Design review of an antibody Fv against an NlpC/P60 domain-containing protein

The site on this target, an NlpC/P60 domain-containing protein from the Parcubacteria group, posed a problem of mixed charge. Acidic and basic side chains lay close together on loops and short strands, among a few aromatic and aliphatic groups. A binder had to replace the water around these polar groups with suitable partners while limiting repulsion between like charges.

Target sequence: MNKNKKIKKILGVAESFIGKPYKYGAYLGNQNNYKEFDCSSLIQSIYEKIGVNLPGSSVLQATKGREVKNIKNLKPGDLIFFEGTKGHYWHKKFKGKKIYIGHVALYVGDGKIIDAEEDRGDVNKLELKSLIARKFYNIVLIKRIL

Starting Fv: VH: DVQLQESGPSLVKPSQTLSLTCSVTGDSITTKAWSWIRKFPGNRLEYMGYVRRRGETFYNPSLKSRISITRDTSKNQYYLDLNSVTTEDTATYYCANTGFRYWGQGTLVTVSA VL: DIVLTQSPATLSVTPGNSVSLSCRASQSVENFLHWYQQKSHESPRLLIKYITQSLSGIPSRFSGSGSGTDFTLSINSVETEDFGMYFCQQSLLTPRTFGGGTKLEIK

Backbone model:
């Protein structure tokens, strides 16, 4: 399956999960019949559908793929990582920089994202600008897996 | 299934602190965010604030520094404290998850001298 | 804050007739508009989320429509159990806000 078909597939899978409830610590979706998600298990479940096995935490997901340095270069399928306000997510791959990653979202094009989001309580699509207007959502990293 | 139940006093005097407990069963409060909502006489609903699974809080600016939402994860409970109440704080108080799928049955709190 | 204006404030209807309840937002809420029913002495009950999505167990006579700033809850062939208060609520921006409500009562 070529790259464009893979991207179309992950967008379609992400859309099919809209409305599913949020639960922190939710397992990989195929093990709970895709009934519920947290931010990282949503991403993991989407990418699993195209044969890509991402780690179970947003911090580890942030170590995969290549960095997209400018928000203007976002493309469908990119992962957007947001700073957390609690916890400690030191990882050697961040070269000593202290990174608190608290959330991950899938960019789906046209300025929109799909995420499983704690404050809302479910999976849904919204404008990226609407998410970053909220109290807990500063972008710290963008990654492209494909 | 998740169930929520409010408890606390039904009468509070002006200038005192209104304190309520929400007891949650059927899920751990560390897996979701949890909120307080109140309904005034005249049927106006106000979203008061919430606490996230890691303890961070958001409070409606209309309540400013009067509101505090805290938790005890060992009891699977979360709490509302509303300071310096006036008769305008008379309302039915509800606890709910932030998706508002699950609500407590509500408790009427009257603020009166 | 996003203001939600519900109209009418009170709607009198004979059981068997159909009604529409309006909710207007002061700015776009995208699809983050939800409808609740509250009967006397009960807690609010989520009927419809994200404009059109009925919860499990909600009678099919309830449906939602609209977009952006203008939303409608429709009740086809009102039953006596449907009387009570109806609220819209937006979840796009904080603080989340509710409309002032529409009271559905027997004519």
């Amino acid at each position: 399956m070529n790259k464009n078909k893979k991207i179309k597939k992950i967008l379609g899978v992400a859309e099919s999960f809209i409305g599913k409830p949020y639960k922190y610590g939710a397992y990989l979706g195929n093990q709970n019949n895709y009934k519920e998600f947290d931010c990282s298990s949503l991403i993991q479940s989407i990418y699993e559908k195209i044969g890509v096995n991402l780690p179970g935490s947003s911090v580890l997901q942030a170590t995969k793929g290549r960095e997209v340095k400018n928000i203007k270069n976002l493309k469908p399928g990119d992962l957007i990582f947001f700073e957390g306000t609690k916890g400690h997510y030191w990882h050697k791959k961040f070269k000593g920089k202290k990174i608190y990653i608290g959330h991950v979202a899938l960019y789906v094009g046209d300025g929109k994202i799909i995420d499983a989001e704690e404050d809302r309580g479910d999976v849904n699509k919204l404008e990226l600008k609407s998410l970053i207007a909220r109290k807990f959502y500063n972008i710290v990293l963008i990654k492209r897996i494909l | 299934d998740v169930q929520l139940q409010e408890s606390g006093p039904s009468l509070v005097k002006p200038s005192q602190t209104l304190s309520l407990t929400c007891s949650v069963t059927g899920d751990s409060i560390t897996t979701k965010a949890w909120s307080w909502i109140r309904k005034f006489p005249g049927n106006r609903l106000e979203y008061m604030g919430y606490v996230r699974r890691r303890g961070e809080t958001f409070y409606n600016p209309s309540l400013k520094s009067r509101i505090s939402i805290t938790r005890d994860t060992s009891k699977n409970q979360y709490y509302l404290d509303l300071n310096s109440v006036t008769t305008e704080d008379t309302a039915t108080y509800y606890c709910a998850n932030t998706g508002f799928r699950y609500w407590g049955q509500g408790t009427l709190v009257t603020v009166s001298a | 804050d996003i203001v939600l204006t519900q109209s009418p404030a009170t709607l009198s209807v004979t059981p068997g007739n159909s009604v529409s309840l309006s909710c207007r937002a002061s700015q776009s809420v995208e699809n983050f508009l939800h409808w609740y029913q509250q009967k006397s002495h009960e807690s609010p009950r989520l009927l419809i989320k994200y404009i059109t999505q009925s919860l499990s167990g909600i009678p099919s006579r309830f449906s939602g429509s609209g977009s952006g700033t203008d939303f409608t809850l429709s009740i086809n062939s009102v039953e006596t159990e449907d009387f009570g208060m109806y609220f819209c609520q937006q979840s796009l921006l904080t603080p989340r806000t509710f409309g002032g409500g529409t009271k559905l009562e027997i004519k």

All structures and binding effects described here came from prediction, and none was measured. Residues were numbered sequentially along each chain, without an antibody numbering scheme.

In the starting model, heavy-chain CDR-H2 met the target's acidic pair, Glu118 and Asp119, while the light chain lay against the stretch from target Arg120 to Ser130. Each step was built on the best design so far, called the template, and compared with it.

In step 1, heavy-chain T31S gave a predicted binder equivalent to the template. Like threonine, serine at this CDR-H1 position rested against target Lys23 and made a backbone hydrogen bond with Tyr24, so the methyl group appeared dispensable. Heavy-chain Asp27 lost its salt bridge to target Lys23 at no evident cost. The substitution was not kept.

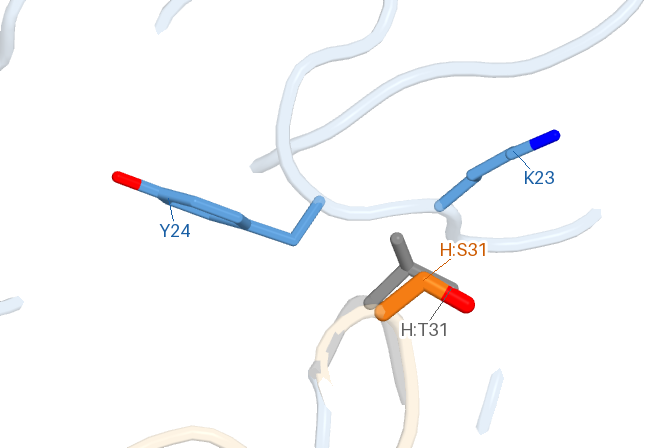
Heavy-chain T31S beside target Lys23 and Tyr24, with the old side chain in gray, the new one in orange and target residues in blue. Dashes in these pictures mark polar contacts in a single prediction; the text follows the consensus of the predictions, so the two can differ.

For step 2, heavy-chain R52W/light-chain R96H, binding was expected to fall sharply. Heavy-chain Arg52 in CDR-H2 had formed salt bridges with target Glu118 and Asp119, and light-chain Arg96 in CDR-L3 had hydrogen bonded to the Asp119 backbone. The variant could not be placed reliably on the target, so its contacts were unknown. Removing positive charge beside an acidic loop was a plausible cause, and the pair was discarded.

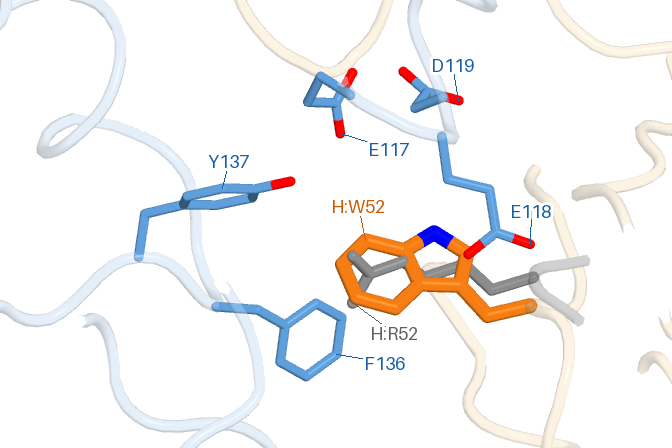
Heavy-chain R52W with target Glu118, Asp119, Phe136 and Tyr137.

Once heavy-chain E56Y/light-chain R96Q was made in step 3, the modelled grip was looser than the template's. Heavy-chain Glu56 in CDR-H2 had hydrogen bonded to target Thr85 and leaned on Phe136, whereas tyrosine only lay against Thr85. Light-chain Gln96 scarcely reached target Asp119, and heavy-chain Arg54 and Thr98 lost hydrogen bonds to the target backbone. The thinner polar network probably explained the decline, and neither substitution was retained.

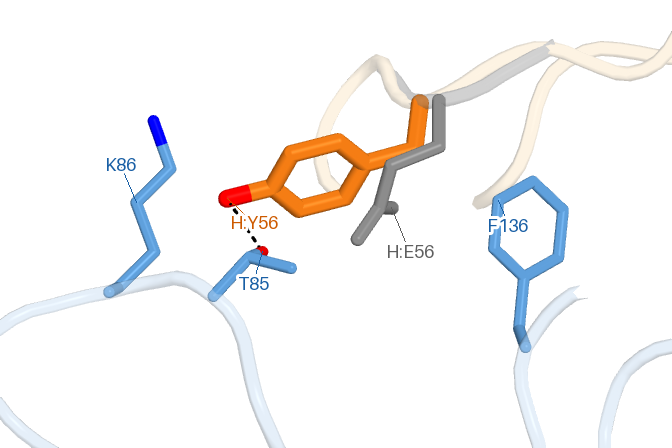
Heavy-chain E56Y with target Thr85, Lys86 and Phe136.

Step 4, light-chain Y50L/Q53N in CDR-L2, produced a binder predicted to match the template. Leucine still touched target Asn124 but gave up the tyrosine's hydrogen bonds to Asp122 and Asn124. Light-chain position 53 stayed peripheral, grazing target Ile18 instead of Gly19. The lost bonds seemed to be worth little, and the template stood.

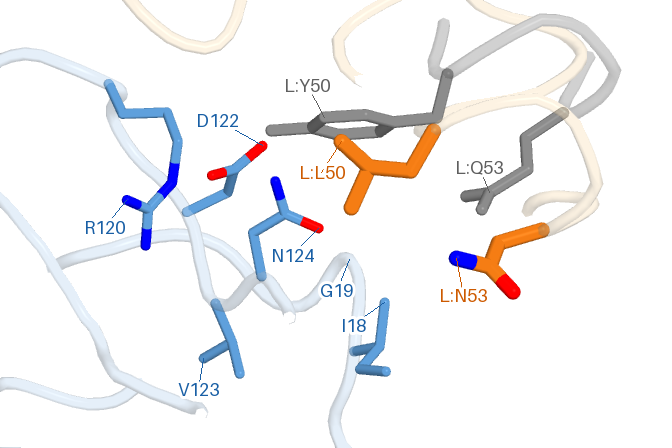
Light-chain Y50L/Q53N with target Ile18, Gly19, Asp122 and Asn124.

For light-chain Y50Q in step 5, binding was expected to hold. Glutamine preserved the hydrogen bond and packing with target Asn124 but let go of Asp122. An aromatic ring thus appeared unnecessary here, although there was no gain to carry forward.

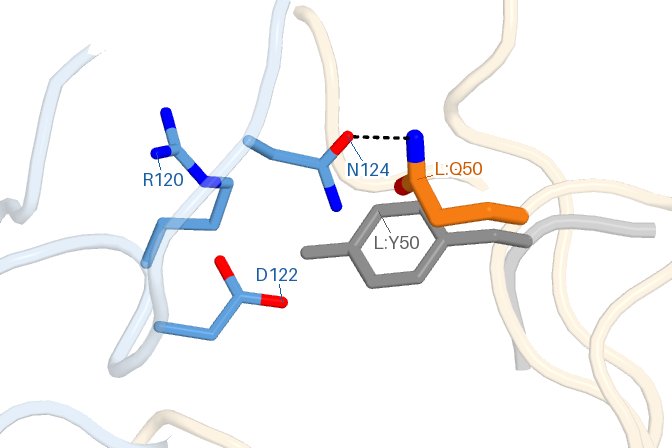
Light-chain Y50Q with target Arg120, Asp122 and Asn124.

With light-chain F32W in step 6, the Fv was predicted to grip about as tightly as before. Tryptophan at this CDR-L1 position covered target Arg120 and Leu126 as phenylalanine had, while heavy-chain Arg52 and Glu56 slipped off target Phe136. The larger ring found no new partner and was not adopted.

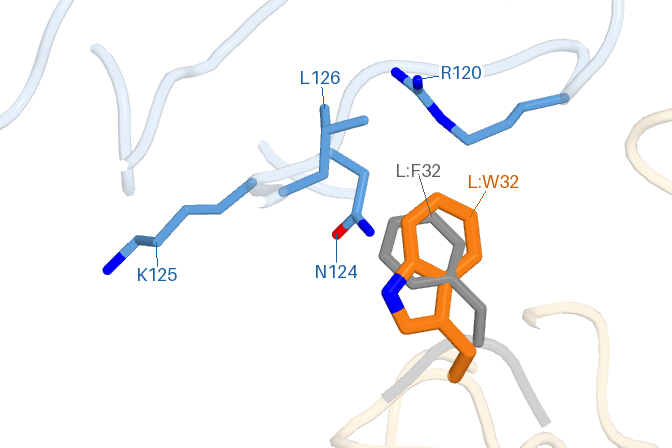
Light-chain F32W with target Arg120, Asn124, Lys125 and Leu126.

In step 7, heavy-chain R54K/light-chain Y50W made a poorer predicted binder than the template. The CDR-H2 arginine had hydrogen bonded to the backbone of target Lys86, whereas lysine turned to Tyr89. Tryptophan lay across target Arg120, Asp122 and Asn124 without the tyrosine's hydrogen bonds, and heavy-chain Glu56 lost its hold on target Thr85 and Phe136. The cost could not be assigned to either substitution, and both were dropped.

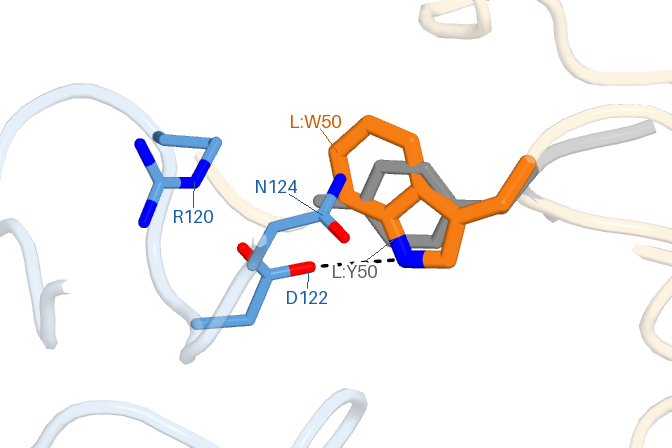
Light-chain Y50W with target Arg120, Asp122 and Asn124.

For light-chain Y50F in step 8, computed binding held steady. Removing the hydroxyl removed the hydrogen bonds to target Asp122 and Asn124, and the ring settled against Arg120 and Asn124. Such bonds may barely have repaid the cost of displacing water. Tyrosine remained in the template.

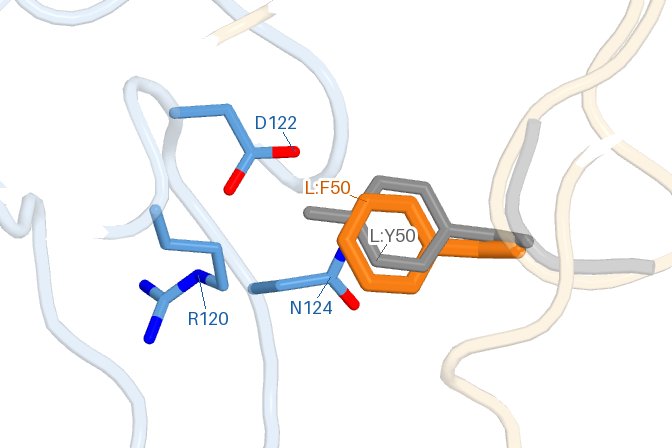
Light-chain Y50F with target Arg120, Asp122 and Asn124.

After heavy-chain T57V in step 9, the modelled grip was about the same. This CDR-H2 residue bonded to target Lys135 through its own backbone, which valine did too. Heavy-chain Arg54 lost its bond to target Lys86 without apparent penalty, and the template was unchanged.

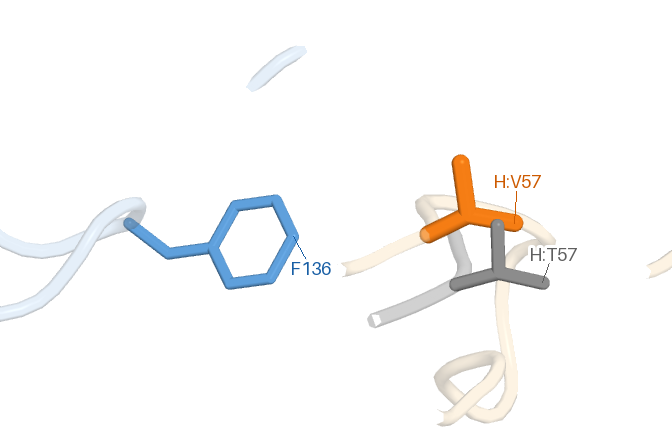
Heavy-chain T57V near target Phe136.

Step 10, heavy-chain R52L/light-chain Q53R, yielded a weaker predicted binder. Leucine touched target Glu118 and Asp119 but could not pair with their charges, and neighboring heavy-chain Arg54 and Glu56 lost contacts too. New salt bridges joined light-chain Arg53 to target Glu15 and heavy-chain Lys32 to target Glu36, though heavy-chain Asp27 also came close to that glutamate's like charge. These peripheral gains apparently failed to offset the losses in CDR-H2, and the pair was set aside.

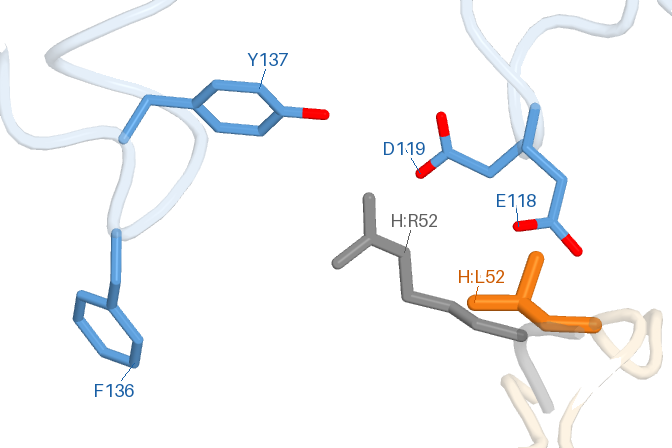
Heavy-chain R52L with target Glu118, Asp119, Phe136 and Tyr137.

For light-chain R96S in step 11, binding was predicted to stay level. Serine made no lasting target contact, so the arginine's bond to the backbone of target Asp119 seemed expendable. This cast suspicion on the heavy-chain substitutions in steps 2 and 3, although histidine and glutamine need not have behaved like serine. The template kept its arginine.

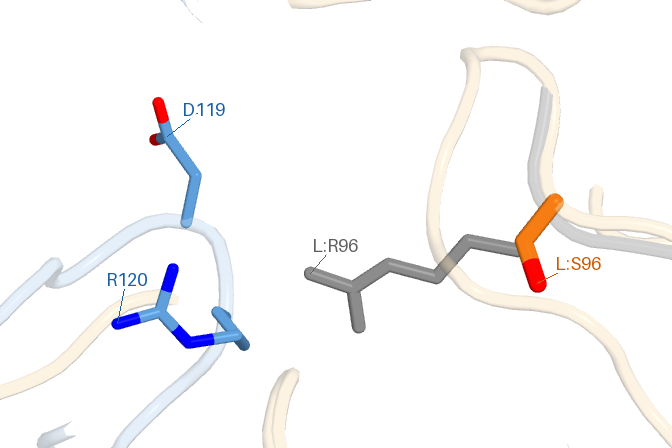
Light-chain R96S with target Asp119 and Arg120.

Once heavy-chain G99Q was made in step 12, the Fv was predicted to grip far more tightly. Glycine in CDR-H3 had only brushed target Arg120, whereas glutamine reached Gly121, packed against it and hydrogen bonded to its backbone. Filling unused space with a partner for that backbone probably accounted for the gain, which came despite heavy-chain Ala33 and Thr98 losing contacts with target Glu118 and heavy-chain Asp27 losing its salt bridge. This design became the template.

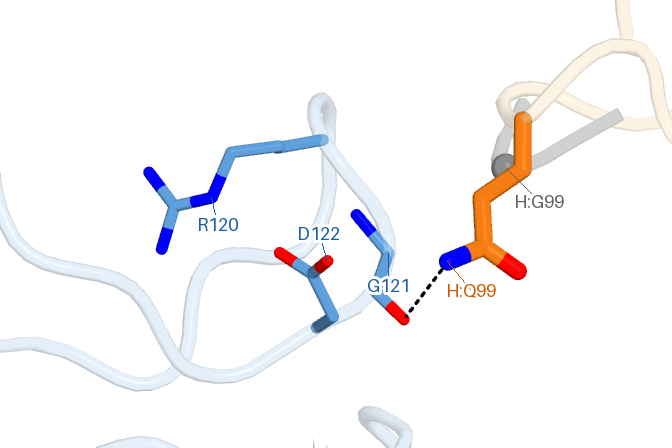
Heavy-chain G99Q with target Arg120, Gly121 and Asp122.

Relative to that template, heavy-chain T98A/light-chain N31Q in step 13 made a better predicted binder. In CDR-L1, the longer glutamine hydrogen bonded to target Asn124 and the Lys125 backbone, which asparagine had hardly reached. In CDR-H3, alanine surrendered the threonine's bond to the backbone of target Asp119, but heavy-chain Gln99 took up that role and also packed against target Arg120. Among other losses, heavy-chain Arg52 parted from target Glu118. Either substitution could have supplied the benefit, and both were carried forward.

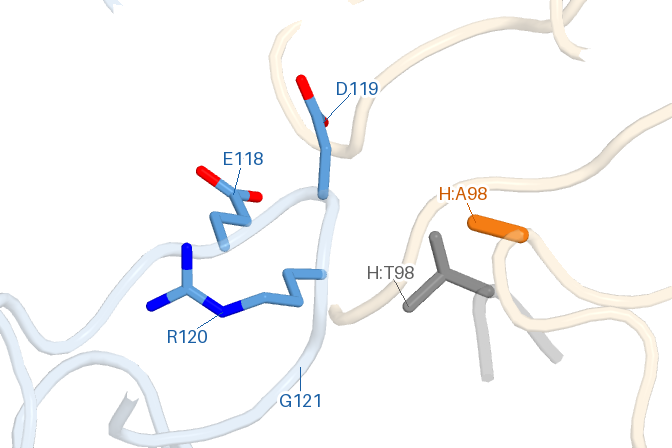
Heavy-chain T98A with target Glu118, Asp119, Arg120 and Gly121.

For heavy-chain Y50R/R52V in step 14, binding was expected to fall. The new CDR-H2 arginine replaced the tyrosine's hydrogen bond to target Asp119 with a salt bridge, while valine lost the old arginine's contacts with Asp119 and Phe136. Light-chain Arg96 also gained a salt bridge to target Asp119, so the placement of positive charge seemed to matter beyond its mere presence. The pair was not kept.

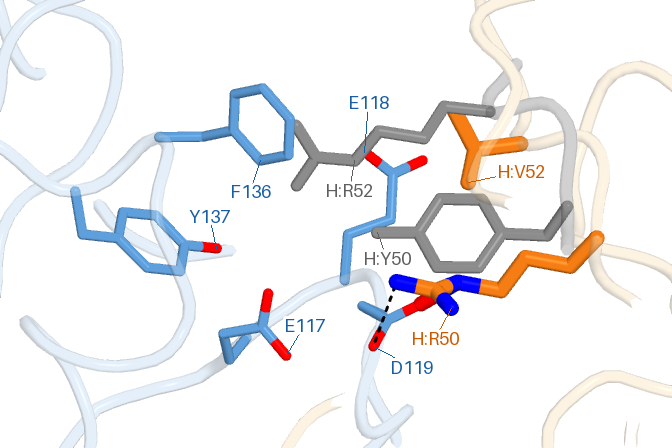
Heavy-chain Y50R/R52V with target Glu118, Asp119, Phe136 and Tyr137.

With light-chain F32Q/Y50H in step 15, the modelled grip became far looser. Phenylalanine had covered target Arg120, Asn124 and Leu126, and tyrosine had bonded to Asp122, but their replacements only skimmed that surface. Light-chain Gln31 lost its hydrogen bonds as well. Because light-chain position 50 had tolerated several residues earlier, loss of the ring at position 32 was the likelier cause, though it was never tested alone. Both substitutions were rejected.

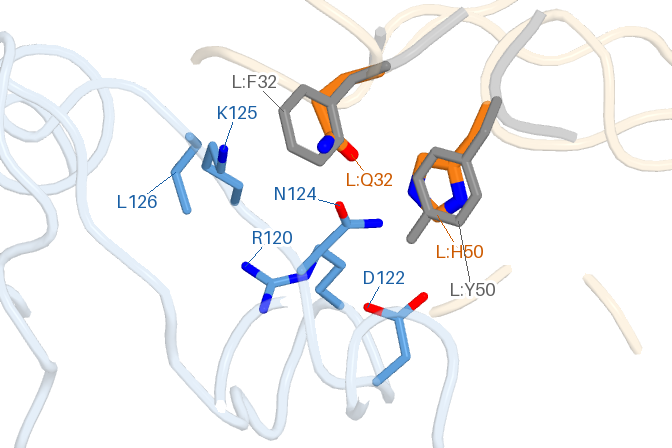
Light-chain F32Q/Y50H with target Arg120, Asp122, Asn124 and Leu126.

In step 16, heavy-chain R53H/light-chain T94D gave a stronger predicted binder than the template. Histidine in CDR-H2 stayed against target Tyr24 and exchanged the arginine's salt bridge with Glu118 for packing and hydrogen bonds to it. Aspartate in CDR-L3 formed a salt bridge with target Arg134, which threonine had only grazed. Heavy-chain Thr31 and Lys32 gained contact with target Lys23, while heavy-chain Gln99 drew back from target Asp119 and Arg120. A closer fit and a new charge pair were both plausible contributors, and the substitutions entered the template together.

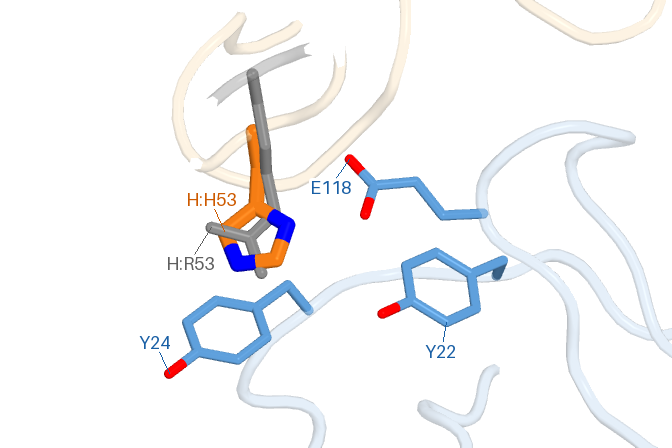
Heavy-chain R53H with target Tyr22, Tyr24 and Glu118.

For heavy-chain R54S in step 17, binding was expected to hold. By then this CDR-H2 arginine made only glancing contact with target Tyr24, so little seemed lost when serine found no stable partner. The substitution was not taken up.

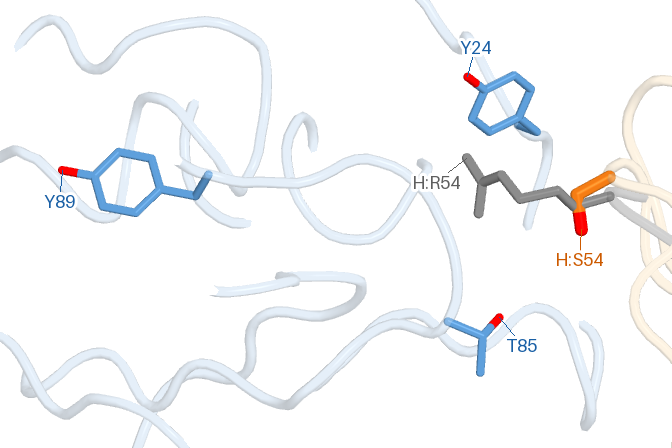
Heavy-chain R54S with target Tyr24, Thr85 and Tyr89.

The best design was the one from step 16, carrying heavy-chain R53H/T98A/G99Q and light-chain N31Q/T94D. It was predicted to bind far better than the starting Fv, and its interface was modelled with confidence.

Final Fv: VH: DVQLQESGPSLVKPSQTLSLTCSVTGDSITTKAWSWIRKFPGNRLEYMGYVRHRGETFYNPSLKSRISITRDTSKNQYYLDLNSVTTEDTATYYCANAQFRYWGQGTLVTVSA VL: DIVLTQSPATLSVTPGNSVSLSCRASQSVEQFLHWYQQKSHESPRLLIKYITQSLSGIPSRFSGSGSGTDFTLSINSVETEDFGMYFCQQSLLDPRTFGGGTKLEIK

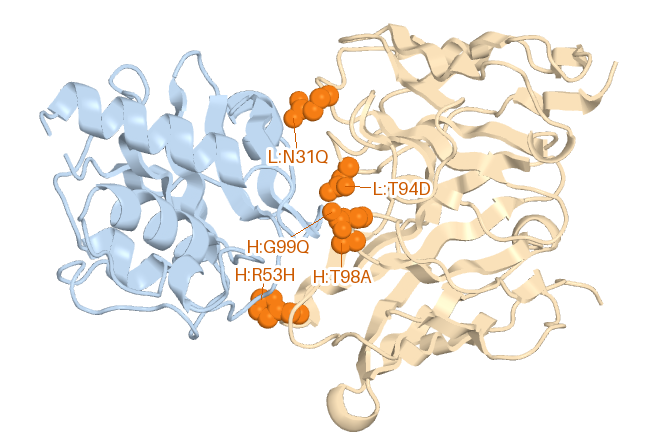
The whole final complex, with the target in pale blue, the binder in pale orange and side chains that differ from the start as orange spheres.

Overall, the predictions most clearly favored glutamine at heavy-chain position 99, a polar side chain long enough to reach the backbone of target Gly121. Against target Glu118 and Asp119, they favored heavy-chain Tyr50, Arg52 and His53, with alanine at heavy-chain position 98. On the light chain, they favored an aromatic ring at position 32 over target Arg120 and Leu126, glutamine at position 31 toward the backbone of target Lys125, and aspartate at position 94 opposite target Arg134. Apart from heavy-chain Gln99, these preferences rested mainly on paired substitutions.

The changes to avoid were replacing heavy-chain Arg52 with a hydrophobic residue and making light-chain positions 32 and 50 polar together, since every such design lost predicted affinity. The pairs containing heavy-chain E56Y and light-chain Y50W also fared poorly. Single substitutions at heavy-chain positions 31, 54 and 57 and light-chain positions 50 and 96 left predicted binding about the same, which suggested room for variation there.